# Mutations in a minibinder against a Methylophaga DUF3261 domain-containing protein

Target sequence: MQKQVMPRILFLGLLFFTLTACSLFRPLLMPENTLLLLSPAEGPKAGLMKQKVTVIQDKQPQSFIALSRFTTLDFRVAVITPTGQTLLKMNYDGNHFQATNLTDMTLPLEEVMSVMQFALWPEKTVHKYYNERLNWQVELTTNYRRLYKGNTLILDVRMSDDNVDIHHKQHHYRVMISPLQS

Starting binder: MSEKFLKLFKEFKELKKKGGFSKESVAELFKENGFDGDFADFFSPEDIEEIFYLLLKTGDFFPFFFKKR

This is the structural model for those sequences.
Amino acid sequence: MQKQVMPRILFLGLLFFTLTACSLFRPLLMPENTLLLLSPAEGPKAGLMKQKVTVIQDKQPQSFIALSRFTTLDFRVAVITPTGQTLLKMNYDGNHFQATNLTDMTLPLEEVMSVMQFALWPEKTVHKYYNERLNWQVELTTNYRRLYKGNTLILDVRMSDDNVDIHHKQHHYRVMISPLQS
Amino acid sequence: MSEKFLKLFKEFKELKKKGGFSKESVAELFKENGFDGDFADFFSPEDIEEIFYLLLKTGDFFPFFFKKR
């Protein structure tokens, strides 16, 4: 009887360990397409940014309000409905990423923040983090930003005045960002 | 514009008028009206005031959220 119990407990423990081990080793095993979080201290000028964000996936547009707080200590983003209800909150302090998802959806919030930072951070900082040593290449101008891993295009960002149009080429979504206040 | 949001905005203005503007008082106000009280940890009372006026103005840019019927 006890032999049967011991194998089952050991098997379940190994199963949980392998799942945890996969998550723990992700940075070491997948250096390829995981986007980077950039230092808040190297970010845009401190302030509050208010934007309309339209996400298009499977030809279905959906619009939200994104509220971004830039400080030298952290980068805070809240996504709300036009009626003021919070959907998402994200914070990165240069060391730890924290997020609250108040929706029923499973969302890659760390990637979302990385995409925003790629579009918004100064070119010098983007170039510093996304460097050739990590097999990243970037094309950065005032009108567009492109991110490559090797020869594969990952992000295609187009900028016109205060509007930003982001195409994620591997996850197949489009994000259009426009200011809510001039 | 939702009735819930308009009530929150009215009470926020009352709180400002009374001079009770603080992180704690704003957080309590949000919770009492069914909003995210932790919003006050992300944004200052001044930021939140700016956000309120934004939302009032934004109603014209999101008609399908406000013109249901």

All structures and binding outcomes here were computed, and none was tested by experiment.

(1) Phe62Asn replaced a binder loop residue that lay against target Lys52, Ile65 and Pro82. The mutant was a poorer predicted binder than the starting design, which remained the incumbent. Asn62 made no lasting contact, and binder Phe39 and Phe66 lost their packing on target Leu67 and Pro82, respectively. A small amide probably could not cover this largely nonpolar patch.

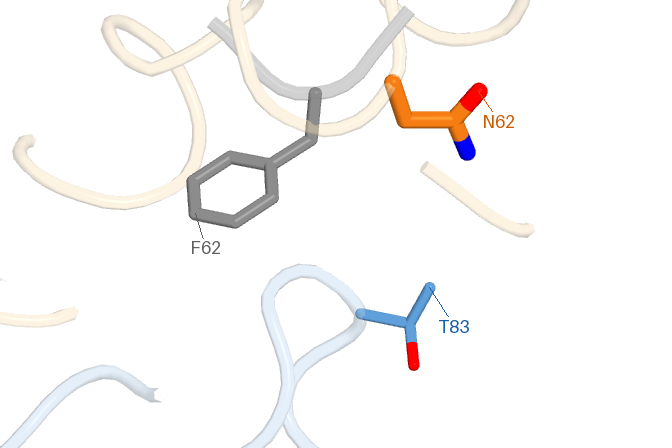
Phe62Asn near target Thr83, with the old binder overlaid on the new pose, the old side chain gray, the new one orange and target residues blue. Throughout, dashed lines are the polar contacts of just the one model drawn; the description keeps to bonds found in a majority of the models.

(2) Lys4His + Ile51Tyr + Thr58Val + Phe62Leu altered four binder positions. Ile51 had rested on target Leu67 and Phe62 on target Lys52, Ile65 and Pro82, while Lys4 and Thr58 only grazed the target. This was a far poorer predicted binder and was discarded. No reliable pose emerged. Crowding by Tyr51 or reduced coverage by Leu62 was plausible, but neither was tested alone.

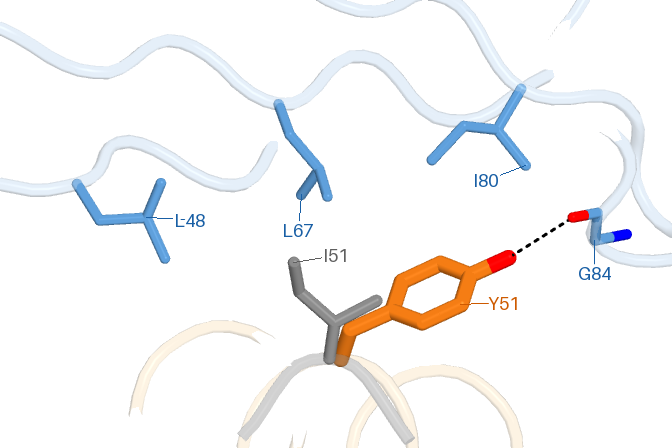
Ile51Tyr with target Leu48, Leu67, Ile80 and Gly84.

(3) In Lys4Leu + Phe43Leu + Leu54Phe + Phe65Glu, binder Phe43 had contacted target Leu48, Leu67, Arg69 and Ala78, and binder Leu54 had met target Lys50 and Leu180. The other two made only marginal contact. The incumbent stayed, as the mutant was a much poorer predicted binder. Its placement was uncertain. Shrinking one packed side chain while enlarging another may have spoiled the fit.

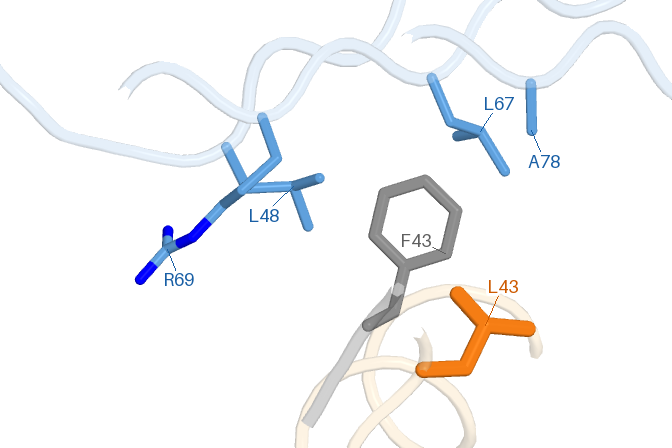
Phe43Leu with target Leu48, Leu67, Arg69 and Ala78, the mutant overlaid on the earlier design's pose.

(4) Gly59Asn added a side chain in the binder's fourth helix, where glycine had no regular target contact. The result was a better predicted binder and became the incumbent. Asn59 also stayed clear of the target, but binder Asp47 gained packing on target Arg69, and binder Glu50 on target Leu48. The benefit seemed indirect, perhaps through a change in local backbone shape.

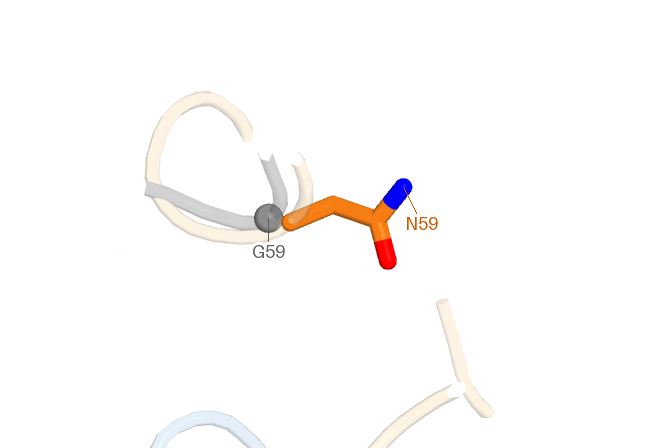
Gly59Asn, with no target residue close enough to be drawn.

(5) Leu54Arg changed the residue of that helix lying against target Lys50 and Leu180. It gave a far poorer predicted binder, with no dependable pose, and was dropped. Arginine probably disrupted nonpolar packing while bringing a positive charge close to target Lys50. With phenylalanine also present in a poorly placed mutant, the site may have favored leucine's size as well as its neutrality.

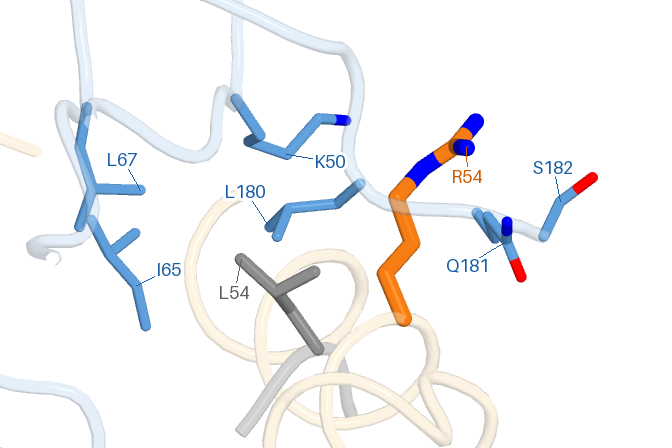
Leu54Arg with target Lys50, Ile65, Leu67, Leu180, Gln181 and Ser182.

(6) Phe42Tyr + Asp47Asn modified two interface residues. Binder Phe42 had contacted target Arg76, Val77, Lys89 and Met90, with a backbone hydrogen bond to Arg76. Binder Asp47 had touched target Leu48 and formed a salt bridge with target Arg69. A much poorer predicted binder resulted and was set aside. It could not be placed with confidence. Asparagine lacked the charge for the salt bridge, and the tyrosine hydroxyl may have fitted badly, but their effects could not be separated.

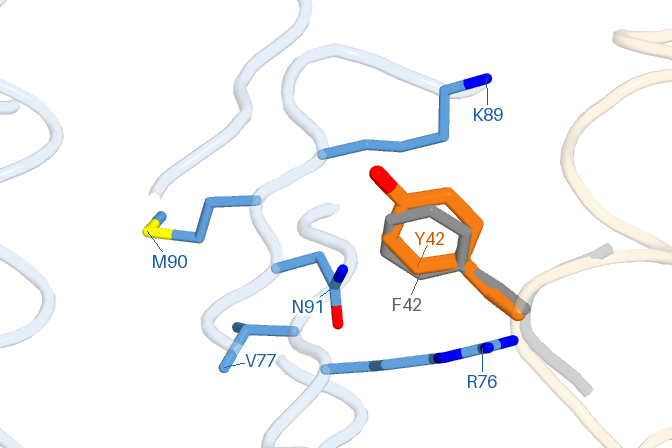
Phe42Tyr with target Arg76, Val77, Lys89, Met90 and Asn91.

(7) Phe65Ile exchanged a binder loop residue resting on target Pro82. The mutant was a comparable predicted binder, and the incumbent was retained. Ile65 kept the proline contact, suggesting that a nonpolar side chain sufficed without an aromatic ring.

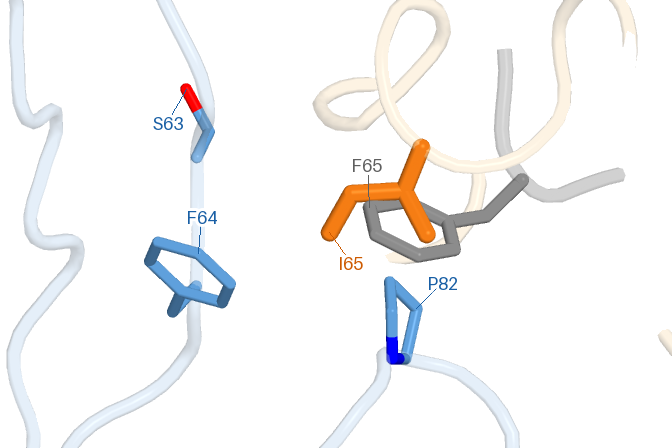
Phe65Ile with target Ser63, Phe64 and Pro82, the old binder overlaid on the new pose.

(8) Asp36Glu + Phe43Leu lengthened a binder residue that had hydrogen-bonded to target Thr86 and paired with target Lys89, and shrank the one contacting target Leu48, Leu67, Arg69 and Ala78. The pair made a far poorer predicted binder and was not kept. As in mutant 3, which shared Phe43Leu, no reliable pose was found. This suggested that the site needed the broad ring, although the longer glutamate could also have upset the polar contacts.

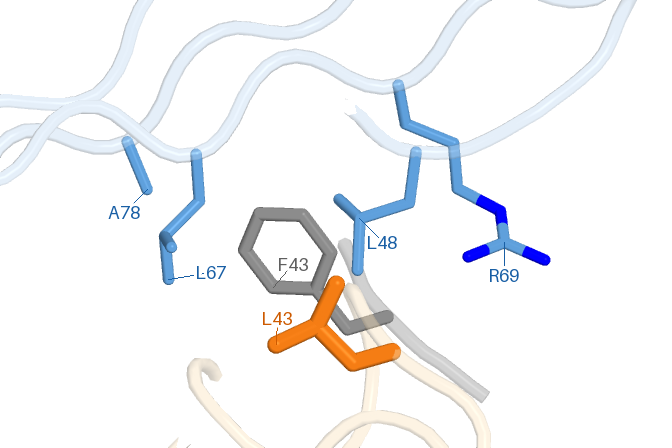
Phe43Leu with target Leu48, Leu67, Arg69 and Ala78.

(9) Before Ser2Asn + Asp38Phe + Phe39Asp + Phe65Tyr, binder Phe39 had packed against target Leu67 and binder Phe65 against target Pro82. Binder Ser2 and Asp38 had brushed target Thr83 and Lys89, respectively. The mutant, a much poorer predicted binder, was rejected. In a shifted pose, Asp39 formed a salt bridge with target Lys89 and Phe38 met target Gly84, while Asn2 and Tyr65 made no lasting contact. Binder Gly34 and Phe35 lost their hold on the target's Gly84–Gln85 loop. The new charge pair apparently did not offset the lost packing.

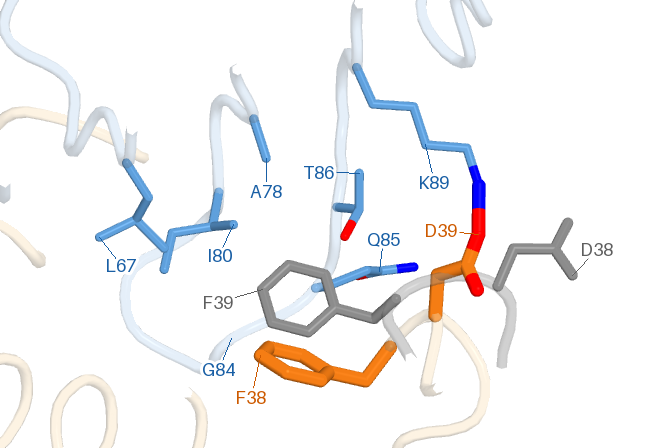
Phe39Asp and Asp38Phe with target Leu67, Ala78, Ile80, Gly84, Gln85, Thr86 and Lys89.

(10) Glu11Asp + Phe64Glu replaced two binder residues that had no persistent target contact. This mutant took over as the incumbent, being a better predicted binder. Glu64 formed a salt bridge with target Lys52 and a hydrogen bond with target Ser63, whereas Asp11 stayed off the interface. Other contacts rearranged, including a new hydrogen bond from binder Lys57 to the backbone of target Ser182. Glu64 was the likelier contributor, since it supplied partners for polar target groups, but it was not tested alone.

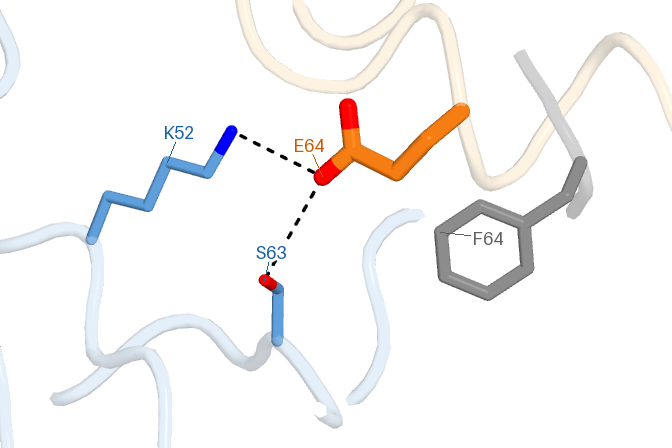
Phe64Glu with target Lys52 and Ser63, the old binder overlaid on the new pose.

(11) Asp38Gln removed a charge in the binder's third helix that had only grazed target Lys89. It yielded a better predicted binder and was carried forward. Gln38 packed against target Thr86 and Leu102 and made a backbone hydrogen bond with target Lys89. Binder Met1 and Phe5 also reached target Thr83, though binder Asp36 lost its salt bridge. The longer, neutral side chain probably suited this partly polar surface.

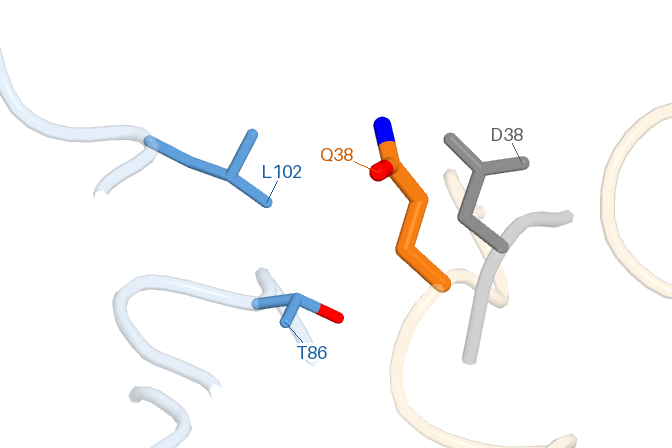
Asp38Gln with target Thr86 and Leu102, the old binder overlaid on the new pose.

(12) Phe5His altered a residue in the binder's first helix that lay on target Thr83 and Gly84. The mutant was a poorer predicted binder, so the incumbent stood. His5 retained only Thr83, and binder Met1 lost its contact there. The smaller, more polar ring probably covered the loop less well, despite contacts gained by binder Leu55 and Lys57.

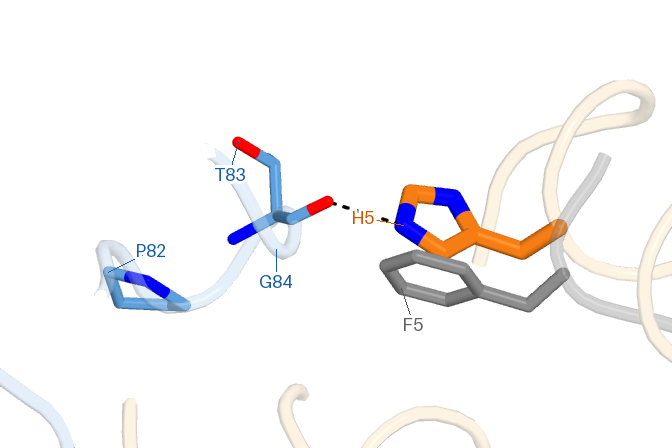
Phe5His with target Pro82, Thr83 and Gly84.

(13) Phe42Leu + Phe52Ile + Lys57Tyr + Phe65Ile changed binder Phe42, which had contacted target Arg76, Val77, Lys89 and Met90, and binder Phe65, which had lain on target Pro82 and Thr83. Binder Phe52 had no regular contact, and Lys57 only skimmed target Ser182. Together they produced a better predicted binder, the new incumbent. Leu42 kept the backbone hydrogen bond to target Arg76 and packed on target Ala78 and Lys89. Ile65 kept the Pro82 contact, Ile52 and Tyr57 made none steadily, and binder Leu55 gained target Ile80. Leucine may have seated more easily, but the contacts did not show which mutation was responsible.

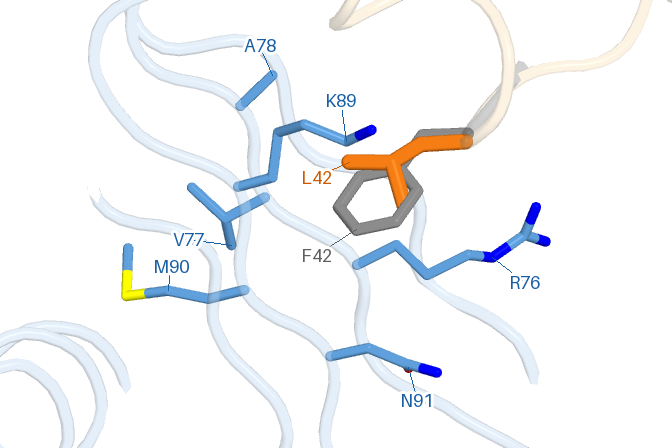
Phe42Leu with target Arg76, Val77, Ala78, Lys89, Met90 and Asn91.

(14) Glu50Asp shortened a binder residue that touched target Leu48 and formed a salt bridge with target Lys50. As a predicted binder it was about equal to the incumbent, which was kept. Asp50 preserved these contacts, probably because the flexible lysine could reach either acid.

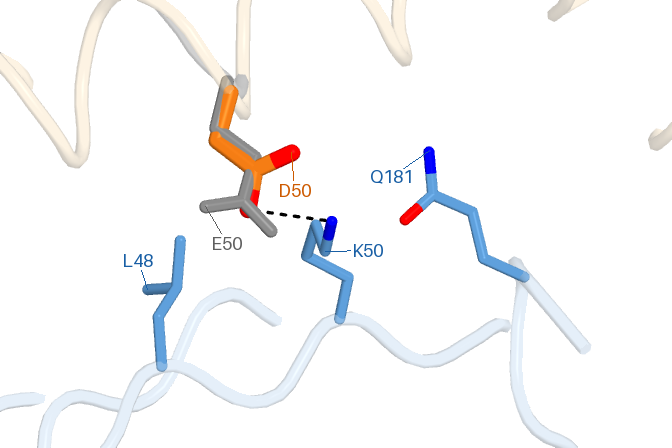
Glu50Asp with target Leu48, Lys50 and Gln181.

(15) Leu29Ala + Arg69Gln changed binder residues in the second helix and at the C-terminus, neither in steady contact with the target. The mutant was a similar predicted binder and was not adopted. Both replacements stayed off the interface, consistent with the lack of effect.

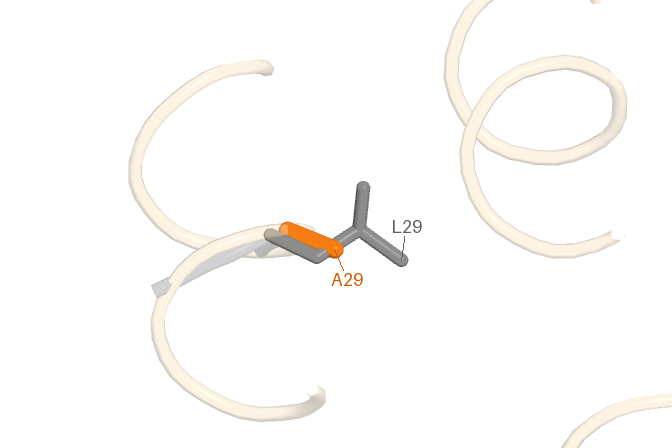
Leu29Ala, with no target residue close enough to be drawn.

The best design was mutant 13, a far better predicted binder than the start, with a confidently modelled interface. It carried Glu11Asp + Asp38Gln + Phe42Leu + Phe52Ile + Lys57Tyr + Gly59Asn + Phe64Glu + Phe65Ile.

Final binder: MSEKFLKLFKDFKELKKKGGFSKESVAELFKENGFDGQFADLFSPEDIEEIIYLLLYTNDFFPEIFKKR

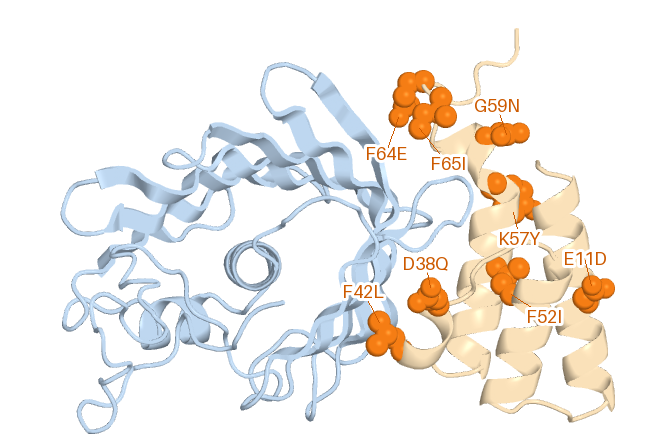
The whole final complex, with the target pale blue, the binder pale orange and the side chains that differ from the start as orange spheres.

The predictions favored nonpolar coverage of the target's strands at Leu48, Ile65, Leu67, Ala78 and Ile80, supplied by binder Phe39, Leu42, Phe43, Ile51, Leu55 and Phe62. Single mutations supported Phe62, Leu54 beside target Lys50 and Leu180, and Phe5 on the target's Thr83–Gly84 loop. Evidence for Phe39, Phe43 and Ile51 came from contacts and combined mutations. Binder position 65 accepted phenylalanine or isoleucine against target Pro82.

Around this core, the favored design matched basic target residues with acids: binder Asp47 with Arg69, Glu50 (or aspartate) with Lys50, Glu64 with Lys52, and Asp41 with Lys89. Near target Thr86, binder Asp36 supplied hydrogen bonds and neutral glutamine was preferred to aspartate at 38. Away from the interface, asparagine was preferred to glycine at binder position 59. The predictions argued against arginine at binder position 54 and smaller polar residues at 5 and 62 and, less directly, against leucine at 43, aspartate at 39, tyrosine at 42 or 51, and removing the charge at 47.